Nanobody design against a bacterial DUF2203 domain-containing protein

Target sequence: MPIEHPAPRIFTLDEALSVFPRVTALTDHAVSAAAVVEAQLVAVKESAERRKELEAEYADVVRGWAQDVMRLGCEVKGLWLVDFDNGEGYYCWRYPEERLEYFHDYASGFTGRTKIA

Starting nanobody, numbered sequentially along the chain: QVQLVESGGGSVQAGGSLRLSCAASGSISSIGAMGWFRQAPGKEREGVAALSRRNGATYYANSVKGRFTVSLDNAKNTVYLQMNSLKPEDTALYYCAALVASWRAFFDSILVSYWGQGTQVTVSA

This is the structural model for those sequences.
């Protein structure tokens, strides 16, 4: 059965911080799985069939991660980049940052983020 | 891991040309496609052009077809973006992108595995 994408939720900072450890755990696992597939892609030589399989596996790992994170109510804005909508913008985190400590308004995006005071 | 370093940005008058370069280093044999995104002030990052390292196939956003050409120098592991007939609307920060997955995922930014730091292109009227 395909997994339905839940609607994004609005987080207070406290709610985002309470969910954050689950986001980091999911992301750590997916990063590790993606790294294994990437290493296999580096090692594969002339097998177009095997390369195609590994590329599909990599994409599946990333999409599975995105689905898992979105199931928590978060939005995924790029590889290993997770946003928590707070009604005014996003609390913003990207692997391997240790803490959820950045914010950007809806217009600014990742590059315009600032530390949460 | 893979590092991407862009160069070639700058300022030019409308109608002019620029050539962007992106040198790739590190574990580049895992990379299936390379290309370019851009982000104008106040807009979302958008795909511009991509090239498959498997077969050389190219893909272009409609807004740049006929004006921009993406190419690859395999010996230098460098992808280029030749930008001709530049318009003020092309003003943006241009990012080199590399995908481990196939180039068909190019416009799905969650599958871009490595980004460059960006190079500014400014086109004055």
């Amino acid at each position: 059965m395909p997994i339905e994408h839940p609607a994004p939720r609005i987080f207070t900072l406290d709610e985002a911080l309470s969910v954050f450890p689950r986001v980091t755990a999911l992301t750590d696992h997916a990063v590790s799985a993606a790294a294994v597939v990437e290493a296999q892609l580096v090692a594969v030589k002339e097998s177009a069939e095997r390369r195609k399989e590994l590329e599909a596996e990599y994409a599946d790992v990333v999409r599975g991660w995105a689905q898992d994170v979105m199931r928590l109510g978060c939005e995924v804005k790029g590889l290993w980049l997770v946003d928590f909508d707070n009604g005014e913008g996003y609390y913003c985190w990207r692997y391997p940052e240790e803490r959820l400590e950045y914010f950007h308004d809806y217009a600014s995006g990742f590059t315009g983020r600032t530390k949460i005071a | 891991q893979v590092q991407l370093v862009e160069s070639g940005g700058g300022s030019v008058q409308a109608g002019g040309s620029l050539r962007l370069s992106c040198a790739a280093s590190g574990s580049i044999s895992s990379i299936g496609a390379m290309g370019w995104f851009r982000q104008a002030p106040g807009k979302e990052r958008e795909g511009v052009a991509a090239l498959s390292r498997r077969n050389g196939a190219t893909y272009y956003a409609n807004s740049v077809k006929g004006r921009f050409t993406v190419s690859l120098d395999n010996a230098k592991n460098t992808v280029y973006l030749q930008m001709n007939s530049l318009k003020p609307e092309d003003t943006a920060l241009y990012y080199c992108a590399a995908l481990v997955a196939s180039w068909r995922a190019f416009f799905d930014s969650i599958l871009v595995s490595y980004w460059g730091q960006g190079t500014q292109v400014t086109v004055s009227a």

All structures and effects on binding described here are computed predictions, not laboratory measurements.

1. The first mutant combines S to M at position 27 in CDR1, R to Q at 54 in CDR2, and V to I at 100 and L to I at 111 in CDR3. S27 has no persistent contact, while R54 forms a salt bridge with target E55 but also lies against the like-charged R51. V100 rests on target E38 and Y58, and L111 on the helical residues A59, V62 and R63. The combination is disfavored by the calculation. It cannot be placed reliably on the target, and no single replacement can be blamed.

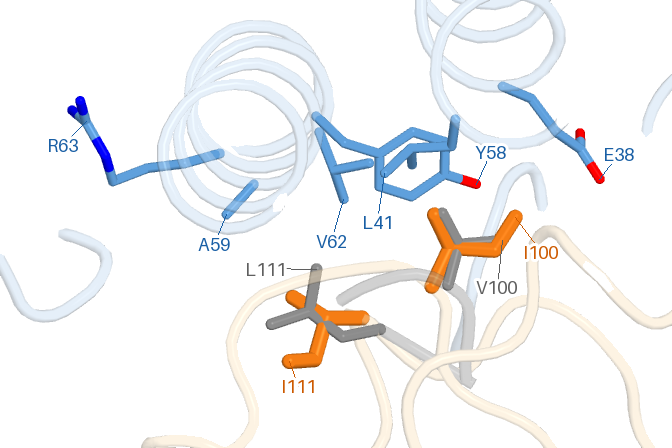
V to I at 100 and L to I at 111 near target E38, Y58, A59 and V62, with old side chains gray, new ones orange and target residues blue. The close-ups each come from a single predicted structure, whose polar contacts are dashed; the text goes by what most predictions agree on, which may be fewer bonds.

2. Next comes S to N at position 102 in CDR3, where the serine only grazes target E55. The change is predicted to be tolerated, with no clear gain, and is not kept. Asparagine makes the same marginal contact, as one might expect of a polar swap at the rim.

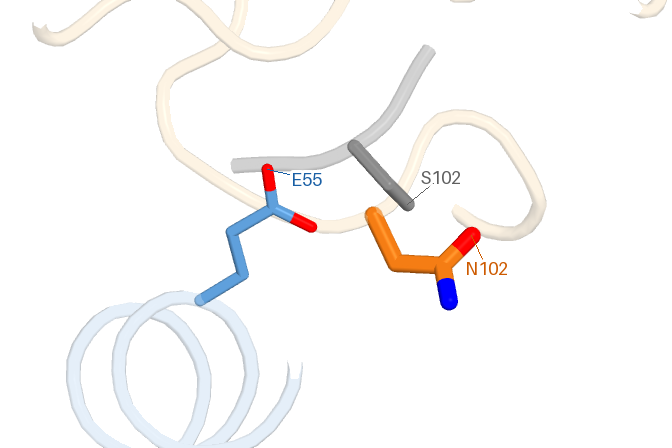
S to N at 102 beside target E55.

3. This mutant carries R to S at position 54, L to G at 99, S to N at 102 and I to L at 110. R54 sits by target R51 and E55, L99 has no regular partner, S102 grazes E55, and I110 leans on V76 in a target strand. The set is predicted to strengthen binding and becomes the best design so far. S54 merely brushes R51, G99 and N102 add no contacts, and L110 moves onto target G78; the nanobody's Y114 loses a hydrogen bond to target E38. Relieving repulsion from R51 may outweigh the lost salt bridge, but the credit cannot be assigned.

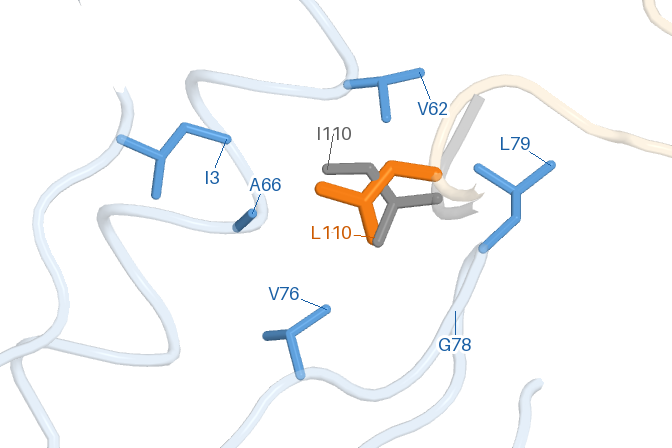
I to L at 110 near target V62, V76, G78 and L79.

4. Here we have S to R at position 29, N back to S at 102, L to F at 110 and S to D at 113. S29 lightly contacts target V42, N102 grazes E55, L110 covers G78, and S113 just reaches Y58 and L79. The mutant is predicted to be severely damaging, and its placement is uncertain. Burying a charge beside Y58 and L79 could be costly, though the other replacements may matter as much.

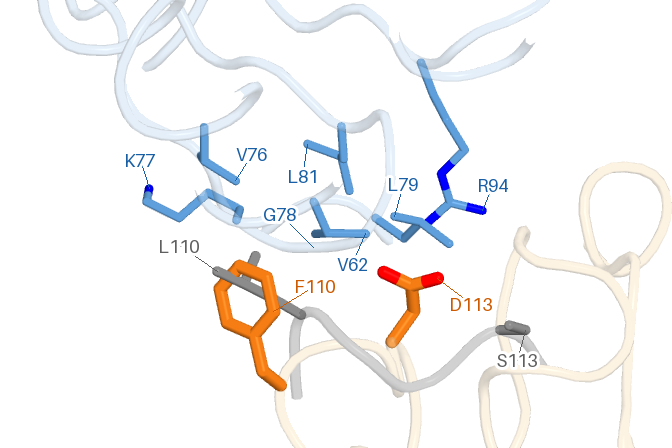
L to F at 110 and S to D at 113 near target V62, V76, G78 and L79.

5. The replacement is L to W at position 111, where the leucine lies across target Y58, A59 and V62. It is strongly favored by the calculation and is carried forward. Tryptophan sits on A59 and V62, and the surrounding interface adjusts: the nanobody's S27 meets target V42, S29 and S109 hydrogen-bond to the backbone of V42 and K77 respectively, and L110 leaves G78 for V62. The broad indole probably suits the nonpolar helix surface around the small A59, and may seat the loops better as a result.

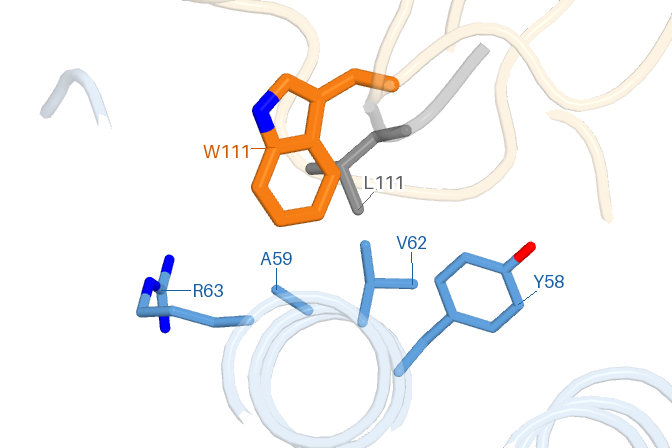
L to W at 111 against target Y58, A59, V62 and R63.

6. The next mutant has S to G at position 27, G to A at 32, V to L at 100 and S to D at 113. S27 touches target V42, G32 skims E55, V100 rests on E38 and Y58, and S113 hydrogen-bonds to Y58. Together they are predicted to destabilize the complex greatly, and no dependable binding mode emerges. Aspartate at 113 is shared with mutant 4, which makes it a suspect without proving the case.

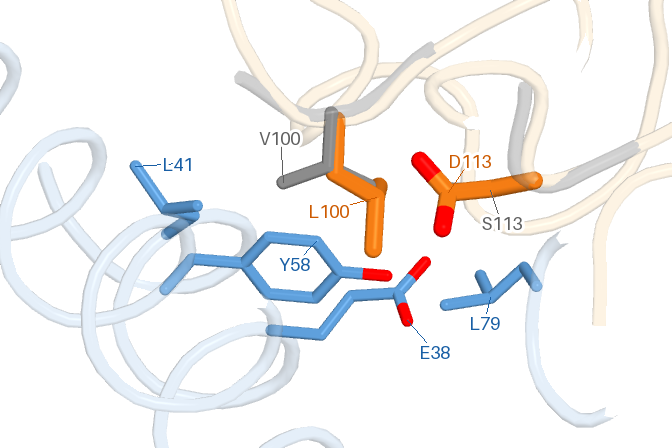
V to L at 100 and S to D at 113, laid onto the earlier design's pose, near target E38, L41, Y58 and L79.

7. CDR1 receives S to M at position 27, S to F at 29 and S to D at 30, along with L to M at 110 in CDR3. S27 touches target V42, and S29 hydrogen-bonds to the V42 backbone and, through its own backbone, to R51. S30 lies against E38 and hydrogen-bonds to it, while L110 contacts V62. The result is computed to be highly unfavorable, with no trustworthy docked structure. An aspartate facing E38 would put like charges together, one plausible cause among several.

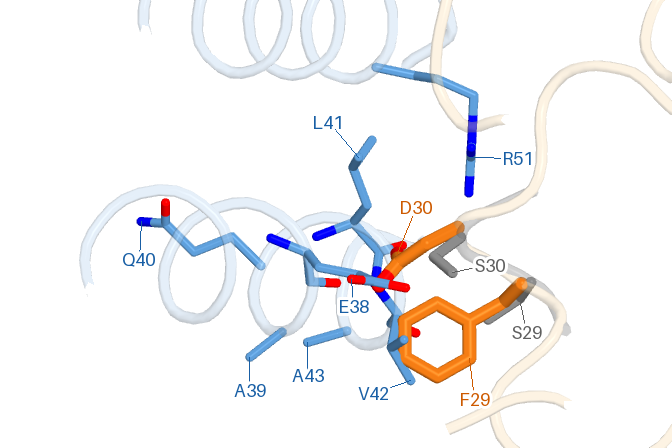
S to F at 29 and S to D at 30, laid onto the earlier design's pose, near target E38, V42 and R51.

8. Within CDR3, the replacements are V to G at position 100, A to V at 101, L to V at 110 and S to E at 113. V100 contacts target E38 and Y58, A101 contacts E55 and Y58, L110 meets V62, and S113 hydrogen-bonds to Y58. This is predicted to weaken binding sharply, leaving the nanobody's position unresolved. Much of the cradle around Y58 changes at once, which may be the trouble.

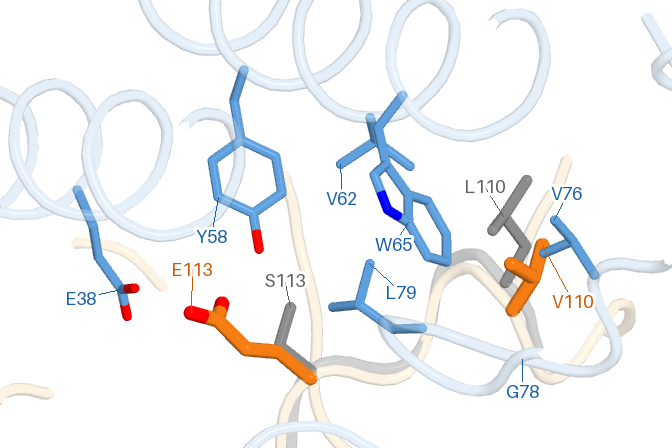
L to V at 110 and S to E at 113, laid onto the earlier design's pose, near target Y58, V62 and L79.

9. This mutant joins R to T at position 53, V to G at 100, A to V at 101 and W back to L at 111. R53 in CDR2 has no lasting contact, V100 and A101 flank target Y58, and W111 covers A59 and V62. The calculation strongly disfavors it and gives no reliable arrangement. Mutant 5 suggests that losing tryptophan accounts for part of this; the changes at 100 and 101, shared with mutant 8, may add to it.

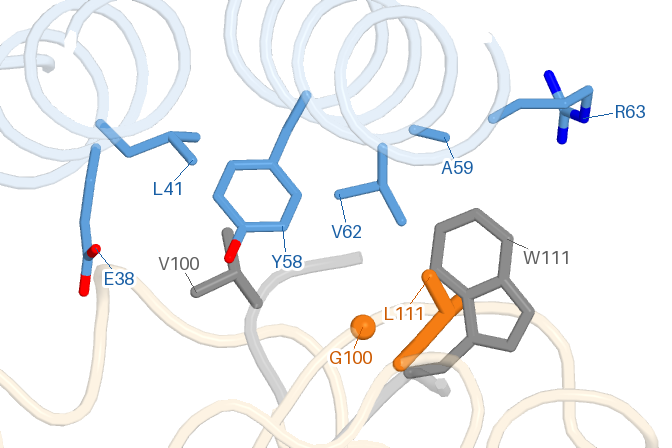
W to L at 111 and V to G at 100, laid onto the earlier design's pose, near target E38, Y58, A59 and V62.

10. Now come S to V at position 109, L to G at 110, V to T at 112 and S to T at 113. S109 hydrogen-bonds to the backbone of target K77, L110 contacts V62, V112 brushes L79, and S113 bonds to Y58. A large destabilization of the complex is predicted, and the docking is too uncertain to read. Valine has no hydroxyl to offer K77 and glycine no side chain to cover V62, so either could contribute.

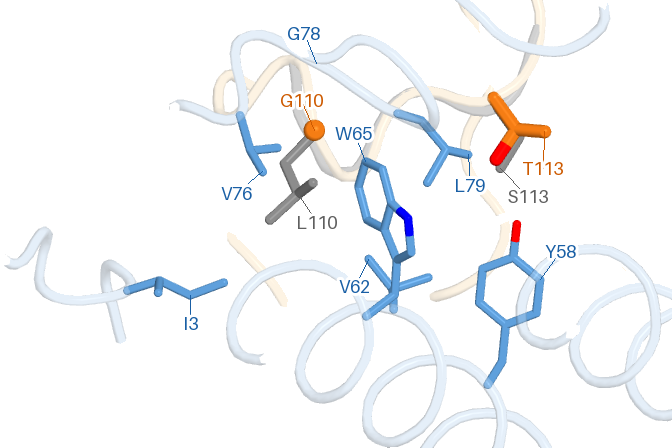
L to G at 110 and S to T at 113, laid onto the earlier design's pose, near target Y58, V62, V76 and L79.

11. A single replacement follows, Y to T at position 114 in CDR3. The tyrosine lies against target E38 and hydrogen-bonds to it. The change is predicted to weaken binding greatly. Threonine makes no consistent contact, and CDR1 loses its hold too, with S27 leaving target V42 and S30 leaving E38. A long side chain here may help support the neighboring loop against the helix.

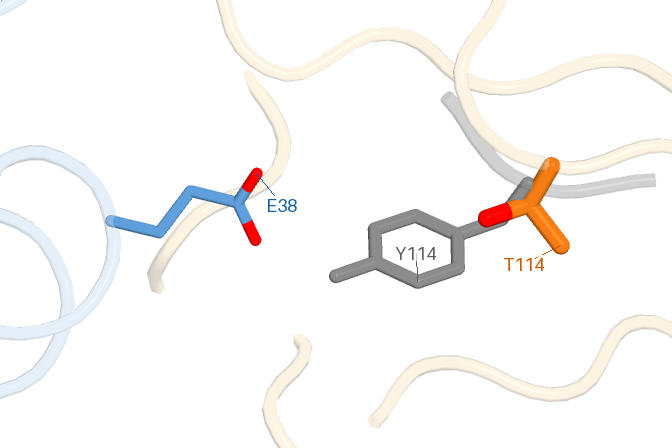
Y to T at 114 beside target E38.

12. The replacement is D to E at position 108 in CDR3, where the aspartate has no regular contact with the target. It is predicted to be advantageous, and this becomes the best design so far. Glutamate has no steady partner either, and the nanobody's S27 loses its contact with target V42. The contacts do not explain the gain.

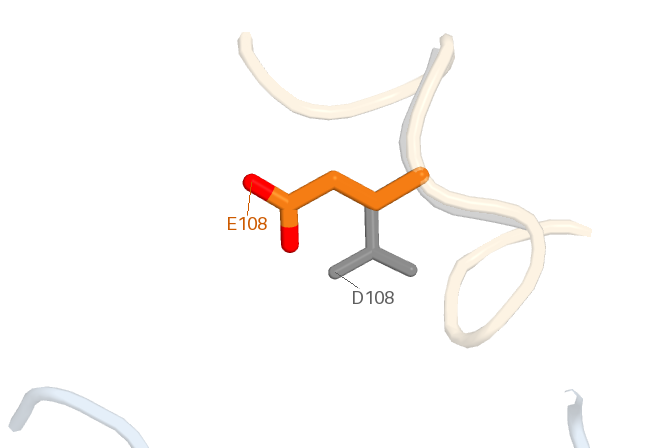
D to E at 108, with no target residue close enough to draw.

13. This mutant has Y to R at position 114, where the tyrosine hydrogen-bonds to target E38. The effect is computed to be about neutral, and tyrosine stays. Arginine forms no lasting salt bridge or other contact, while S30 no longer lies against target E38 and S113 loses its bond to Y58. The tyrosine's hydrogen bond thus seems dispensable. Side-chain length may be what separates arginine from threonine, though they are tested in different backgrounds.

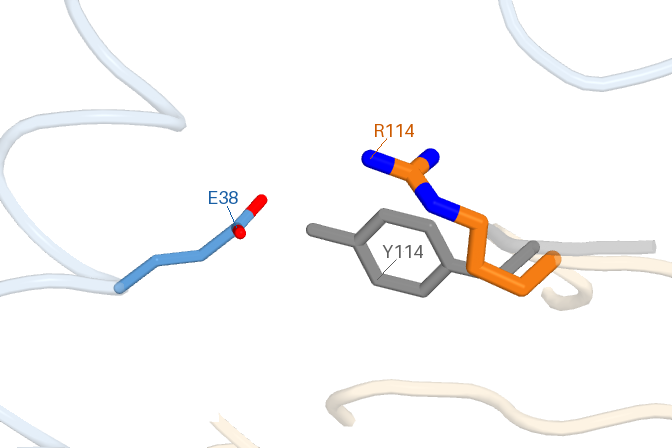
Y to R at 114 beside target E38.

14. In CDR1 comes I to V at position 31, where the isoleucine only just reaches target R51. Predicted binding is essentially unchanged, and the replacement is not adopted. The shorter valine loses that glancing contact, which probably contributes little.

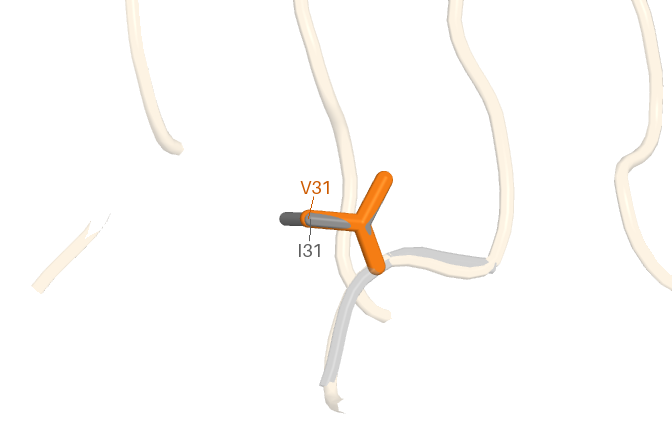
I to V at 31, with no target residue close enough to draw.

15. This mutant combines V to Y at position 100, S to T at 109, L to Y at 110 and W to Y at 111. V100 rests on target E38 and Y58, S109 bonds to the K77 backbone, L110 meets V62, and W111 spans A59, V62 and R63. The set is computed to be very unfavorable. Yet Y100 adds a hydrogen bond to target E38 and reaches L41, T109 keeps the bond to K77, Y110 spreads over V62, A66, V76 and G78, and Y111 retains A59 and V62, though not R63. The nanobody's S30 shifts from target E38 to V42, its A101 trades E55 for A59, and its framework Q39 loses a hydrogen bond to target T111. The added bulk may push the nanobody out of register, or the indole may be missed; a wider footprint is evidently not enough.

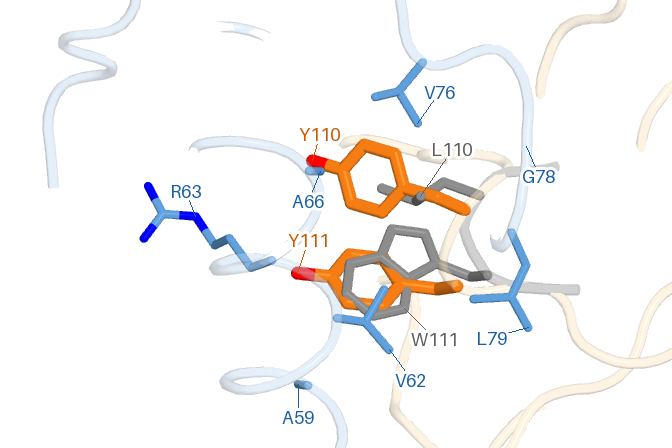
L to Y at 110 and W to Y at 111 near target A59, V62, R63, A66, V76 and G78.

The best design overall is mutant 12, which is predicted to bind much more strongly than the start, with a confidently modelled interface. It carries R to S at 54, L to G at 99, S to N at 102, D to E at 108, I to L at 110 and L to W at 111.

Final sequence: QVQLVESGGGSVQAGGSLRLSCAASGSISSIGAMGWFRQAPGKEREGVAALSRSNGATYYANSVKGRFTVSLDNAKNTVYLQMNSLKPEDTALYYCAAGVANWRAFFESLWVSYWGQGTQVTVSA

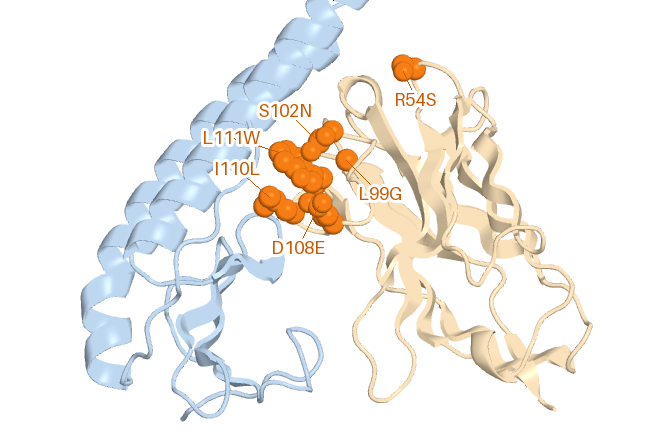
The whole final complex, with the target pale blue, the nanobody pale orange and side chains that differ from the start as orange spheres.

The predictions favor a binder that covers the target's helical face with CDR3. The clearest preference is for tryptophan at 111, over target A59, V62 and R63. Around it, the best design has leucine at 110 against V62 and compact nonpolar residues at 100 and 101, flanking Y58. Small polar residues line the edges: S29 bonds through its backbone to target R51, S30 lies against E38, S109 bonds to the K77 backbone and S113 to Y58, while framework Q39 reaches target T111. Position 114, by target E38, appears to need a long side chain, tyrosine or arginine, and threonine is best avoided there. Glutamate is preferred to aspartate at 108 for unclear reasons, and positions 31 and 102 accept conservative changes.

The other cautions rest only on combined replacements. The calculations disfavor mutants with an acid at 30 or 113, glycine at 100 or 110, or tyrosines crowded into 100, 110 and 111, and they favor a set that removes the arginine at 54 from beside target R51.